Biochemist: How does the starting antibody Fv sit on its target, a Micromonospora flavin reductase?

Starting design: VH: EVQLVESGGGLVQPGGSLRLSCAASGFTFSYFGMNWVRQAPGKGLEWVGEIQNKFFDSTTHYAESVKGRFTISRDDSKNSLYLQMNSLKTEDTAVYYCAREILVKEDDRYGPYGLDPWGQGTTVTVSS VL: DIVMTQTPLSLSVTPGQPASISCKSSQSLTLLYGMQVLNWVLQKPGQSPQRLIYEASNRASGVPDRFSGSGSGTDFTLKISRVEAEDVGVYYCMQDYSPLTFGQGTKLEIK

Target: MSTSNRSSVHDRQGRAVRPHTPMRPLWLCRVCAAPWPCQPARLLLLMEYRRDRVGLSVYLAGQLFEATGDLVRLNPNPAPTPQELFERFLAWTAEARGVV

Structural biologist: All structures and binding changes here are computed predictions, not observations. With each chain numbered sequentially, light CDR-L1 lies against target helix residues L43, L46 and M47. Heavy E50, heavy E101 and light D96 pair with target R50, while heavy-chain loops also reach target H10 and R12.

Biochemist: The first trial makes light Y to F at position 33 and V to A at position 37. What happens?

Structural biologist: Light Y33 rests against target Q39 and L43; light V37 has no lasting contact. The pair is predicted to be damaging, so the start remains our template. No reliable pose emerges to explain why.

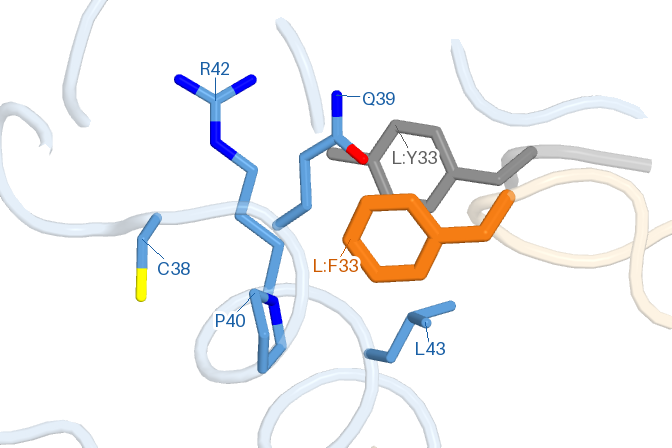
Light Y (gray) to F (orange) at position 33, overlaid on the earlier pose beside target Q39 and L43 (blue). Dashes in these pictures mark polar contacts in a single prediction; the text follows the consensus of the predictions, so the two can differ.

Biochemist: What about heavy Q to R at position 52 and E to D at position 101?

Structural biologist: The glutamine hydrogen-bonds to target E48, and the glutamate pairs with target R50. These mutations are predicted to be advantageous and enter the template. The arginine retains the bond to E48's backbone, the aspartate keeps the salt bridge, and heavy H61 gains a bond to target R51's backbone, suggesting a better local fit.

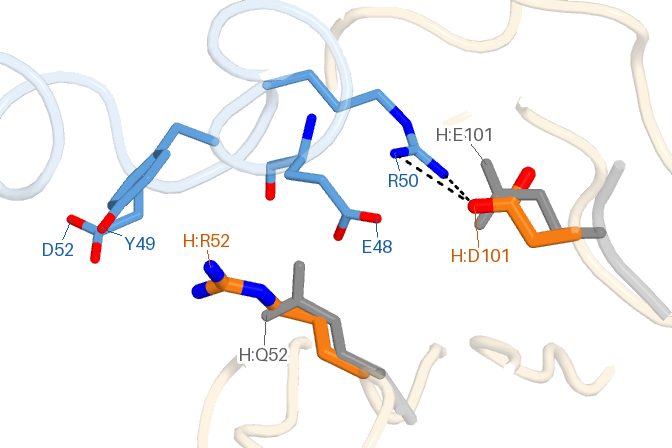
Heavy Q to R at position 52 and E to D at position 101, with target E48 and R50.

Biochemist: And light L to F at position 31, D to W at position 96 and Y to Q at position 97?

Structural biologist: The leucine grazes target M47, the aspartate pairs with target R50 and R51, and the tyrosine covers target L46 and M47. This is predicted to be severely damaging. No dependable pose results, but losing an acid beside two arginines plausibly contributes.

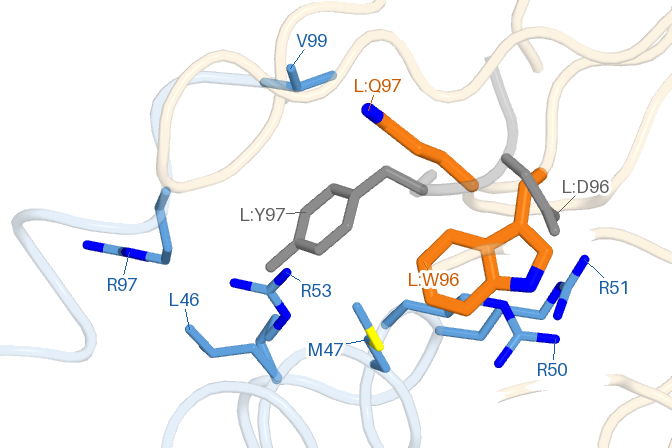
Light D to W at position 96 and Y to Q at position 97, with target M47, R50 and R51.

Biochemist: Heavy D to Y at position 108, with light S to R at position 28?

Structural biologist: Heavy D108 touches target V17 near D11; light S28 shares a backbone hydrogen bond with target G98. Despite removing a possible repulsion between acids, the trial is predicted to be very damaging. Its pose is uncertain and the cause unclear.

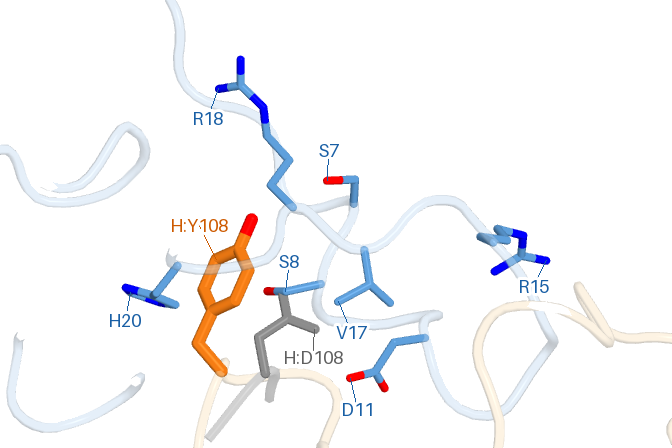
Heavy D to Y at position 108, near target D11 and V17.

Biochemist: How about heavy L to N at position 103 and light D to N at position 96?

Structural biologist: The leucine lies against target M47 and E48, and the aspartate bridges target R50 and R51. A damaging effect is predicted, with no trustworthy pose. Asparagine has aspartate's shape without its charge, so lost salt bridges may contribute.

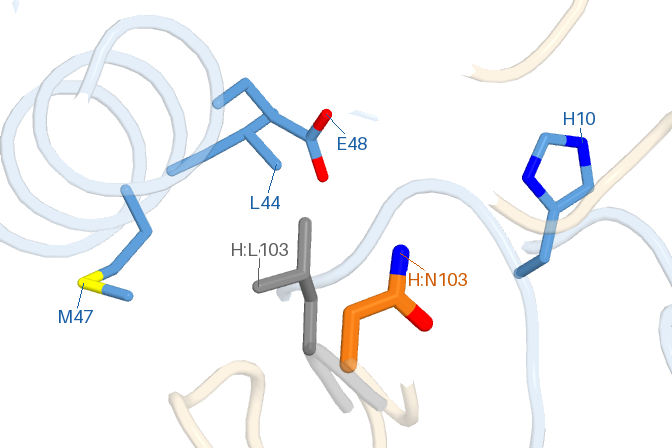
Heavy L to N at position 103, near target M47 and E48.

Biochemist: Heavy D to M at position 108, plus light S to D at position 28 and L to Y at position 100?

Structural biologist: The originals meet target V17, G98 and, faintly, R51, respectively. The combination is predicted to be highly damaging. Without a credible pose, the blame cannot be divided.

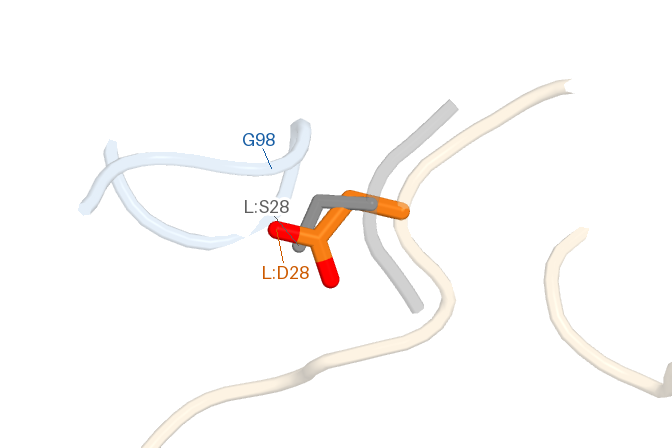
Light S to D at position 28, beside target G98.

Biochemist: What follows from heavy I to Y at position 102 and light Y to T at position 33?

Structural biologist: Heavy I102 leans on target R12, and light Y33 on target Q39 and L43. The prediction is strongly damaging. The pose is unresolved, though threonine may be too short to cover the helix.

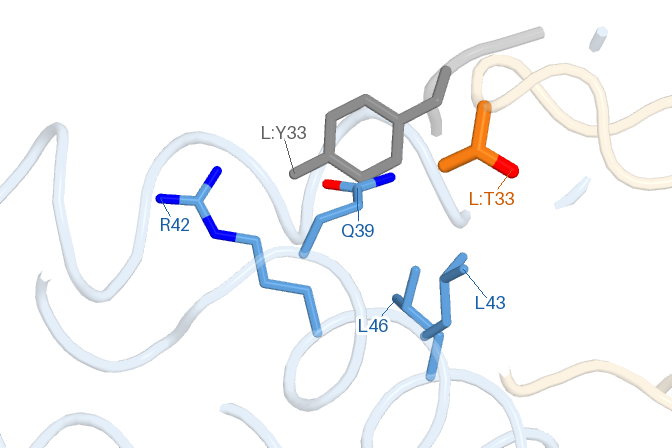
Light Y to T at position 33, with target Q39 and L43.

Biochemist: Heavy D to P at position 101, with light S to T at position 28 and P to N at position 99?

Structural biologist: These respectively pair with target R50, bond to G98 and brush R51. The set is predicted to be tolerated, without gain, so the template stays. The first two contacts disappear and seem dispensable, perhaps because other acids still serve target R50.

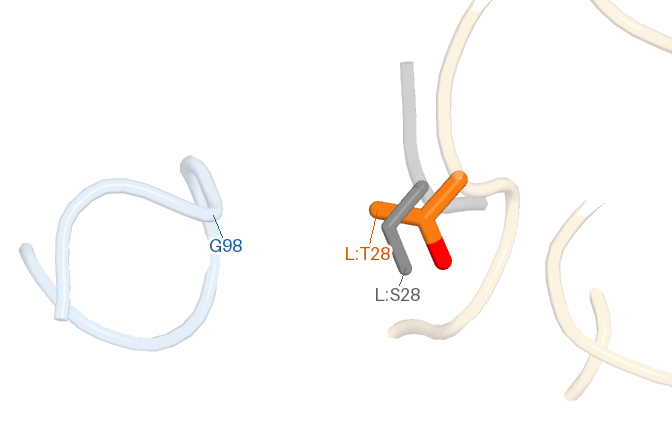
Light S to T at position 28, beside target G98.

Biochemist: And heavy R to K at position 100 with light L to V at position 31?

Structural biologist: Heavy R100 bonds to target R12's backbone despite their like charges; light L31 skims target M47 and A96. Though conservative, the pair is predicted to be severely damaging. Shorter side chains may lose reach, but no reliable pose confirms that.

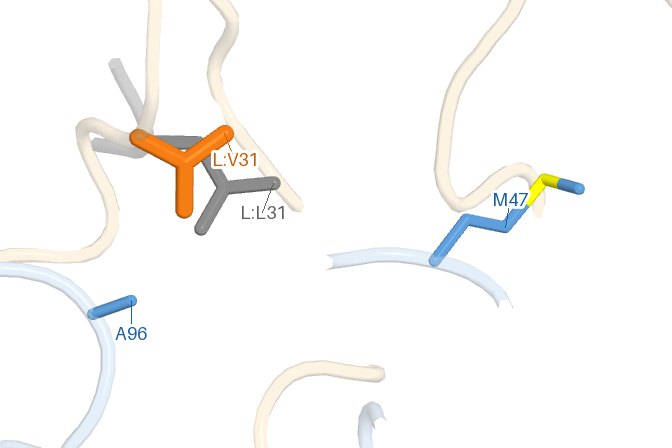
Light L to V at position 31, near target M47 and A96.

Biochemist: What of heavy Y to E at position 31 and P to D at position 112, plus light P to V at position 99?

Structural biologist: Heavy Y31 contacts target H10 and G14, heavy P112 meets target M47, and light P99 grazes target R51. Predicted to be advantageous, all three join the template. Heavy E31 hydrogen-bonds to target H10, heavy D112 forms a salt bridge with target R12, and light L31, M35 and V37 close around target M47. The added acid may ease repulsion between target R12 and nearby antibody arginines, although no mutation is tested alone.

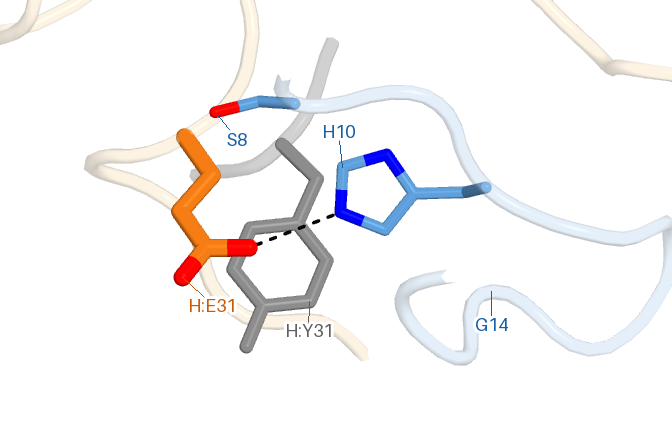
Heavy Y to E at position 31, with target H10 and G14.

Biochemist: Heavy F to M at position 55 and L to S at position 103?

Structural biologist: The phenylalanine touches target S8; the leucine touches target L44 and bonds to H10, backbone to backbone. Both together are predicted to be tolerated, but are not kept. Methionine makes only glancing contacts, while serine bonds to target E48, possibly offsetting lost packing.

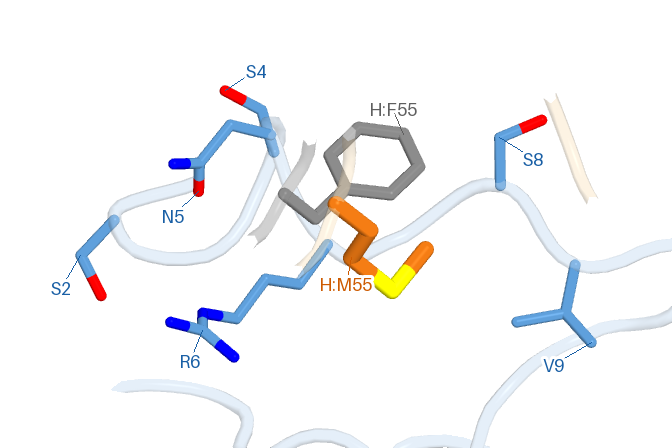
Heavy F to M at position 55, near target N5, R6 and S8.

Biochemist: How do light L to F at position 31 and Y to G at position 33 fare?

Structural biologist: The leucine contacts target L46, M47 and R97, the tyrosine target Q39 and L43. This is predicted to be very damaging. Phenylalanine still reaches L46 and M47, but glycine holds nothing, so the missing tyrosine ring is the likelier cause.

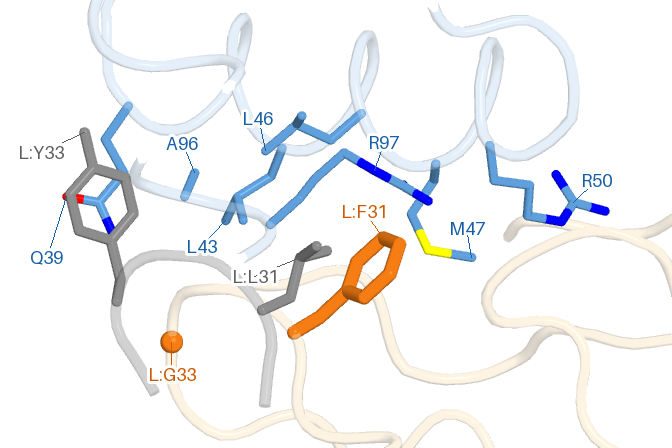
Light L to F at position 31 and Y to G at position 33, with target Q39, L43, L46 and M47.

Biochemist: Heavy R to Y at position 52 and D to I at position 57, with light Y to D at position 33?

Structural biologist: Heavy R52 bonds to target E48's backbone, heavy D57 has no stable partner, and light Y33 covers target Q39 and L43. A strongly damaging result is predicted, with no settled pose. Aspartate probably suits the greasy L43 poorly.

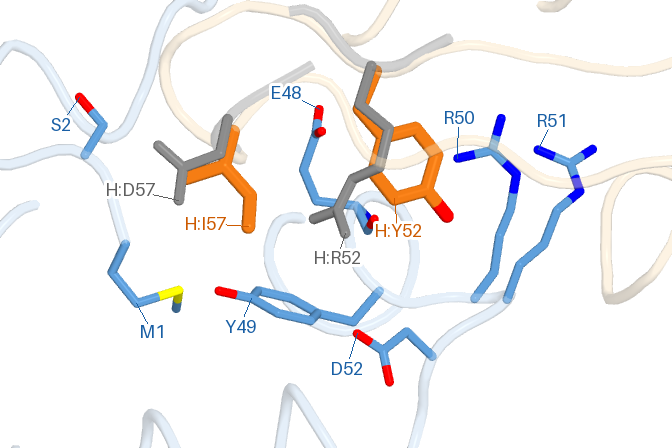
Heavy R to Y at position 52 and D to I at position 57, overlaid on the earlier pose near target E48 and Y49.

Biochemist: And heavy F to N at position 32 with Y to V at position 113?

Structural biologist: Those rings rest on target H10 and M47, respectively. Replacing them is predicted to be neutral, leaving the template unchanged. Both contacts fade, but heavy V104 picks up target H10 and heavy F56 target R6, which may compensate.

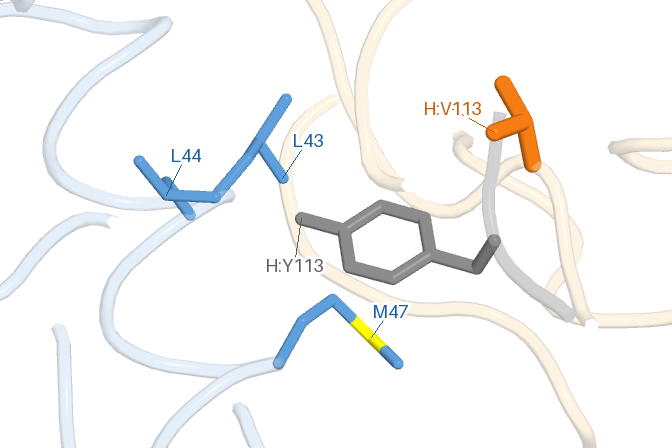
Heavy Y to V at position 113, near target L43, L44 and M47.

Biochemist: Heavy N to M at position 53 and light L to S at position 31?

Structural biologist: The asparagine has no persistent contact; the leucine sits against target L46, M47 and R97. The pair is predicted to be highly damaging. The antibody docks differently, with serine at target R50 and methionine grazing target P19, perhaps because a hydrophobic anchor is gone.

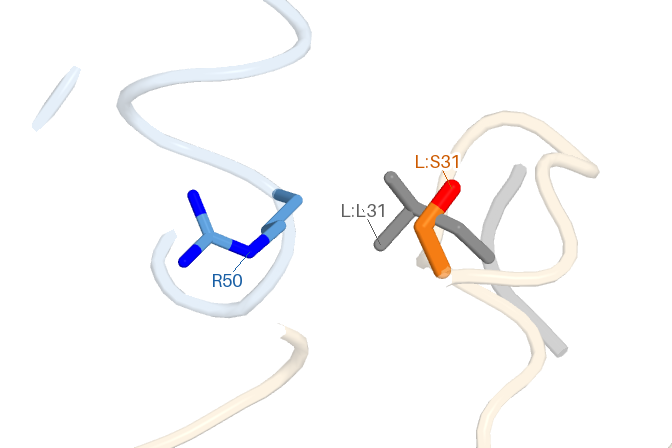
Light L to S at position 31 near target R50, with the old binder overlaid on the new pose.

Biochemist: What about heavy L to P at position 103 and K to N at position 105?

Structural biologist: In CDR-H3, the leucine contacts target H10 and L44, the lysine target V9 and H20. This is predicted to be advantageous and becomes the template. The pose shifts: proline and heavy F32 settle against target R12, asparagine skims target H20 and P40, and heavy E31 gains a bond to target H10's backbone. Proline may favorably restrict the loop, though the mutations cannot be separated.

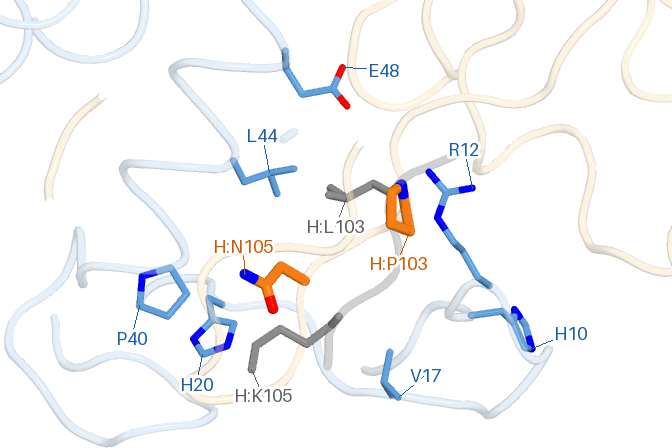
Heavy L to P at position 103 and K to N at position 105, with target H10, R12 and H20.

Biochemist: Heavy E to F at position 31, D to E at position 101 and E to Y at position 106?

Structural biologist: These acids respectively bond to target H10, pair with R50 and brush H20. The trial is predicted to be tolerated, and is not adopted. In a shifted pose, phenylalanine loses the H10 bonds and glutamate keeps the salt bridge. Tyrosine lies against target R18, P19 and L44, perhaps balancing the loss.

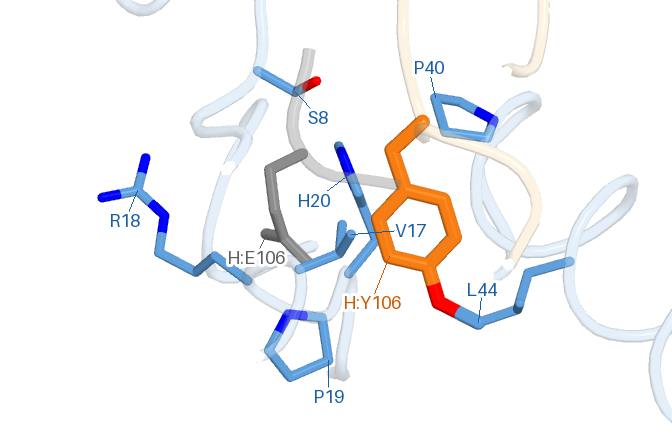
Heavy E to Y at position 106 near target R18, P19 and L44, with the old binder overlaid on the new pose.

Biochemist: Which design comes out best?

Structural biologist: The one from trial 16, carrying heavy E31, R52, D101, P103, N105 and D112, plus light V99. It is predicted to bind far better than the start, with moderate confidence in its interface.

Final design: VH: EVQLVESGGGLVQPGGSLRLSCAASGFTFSEFGMNWVRQAPGKGLEWVGEIRNKFFDSTTHYAESVKGRFTISRDDSKNSLYLQMNSLKTEDTAVYYCARDIPVNEDDRYGDYGLDPWGQGTTVTVSS VL: DIVMTQTPLSLSVTPGQPASISCKSSQSLTLLYGMQVLNWVLQKPGQSPQRLIYEASNRASGVPDRFSGSGSGTDFTLKISRVEAEDVGVYYCMQDYSVLTFGQGTKLEIK

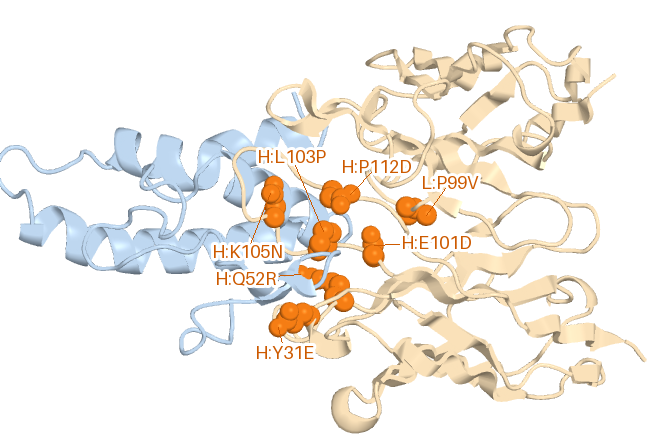
The final complex, with target pale blue, binder pale orange and mutated side chains as orange spheres.

Biochemist: So what does this target want?

Structural biologist: The predictions favor hydrophobic cover for target L43, L46 and M47, with leucine at light 31 and tyrosine at light 33. They favor acids at heavy 50 and light 96 facing target R50 and R51, and a hydrogen-bond donor at heavy 52 for target E48's backbone. Around target H10 and R12, they favor acids at heavy 31 and 112 with proline at heavy 103, though heavy 31, 101 and 103 accept alternatives. They argue against replacing light L31, Y33 or D96: every trial doing so is predicted to be damaging, although each includes other mutations.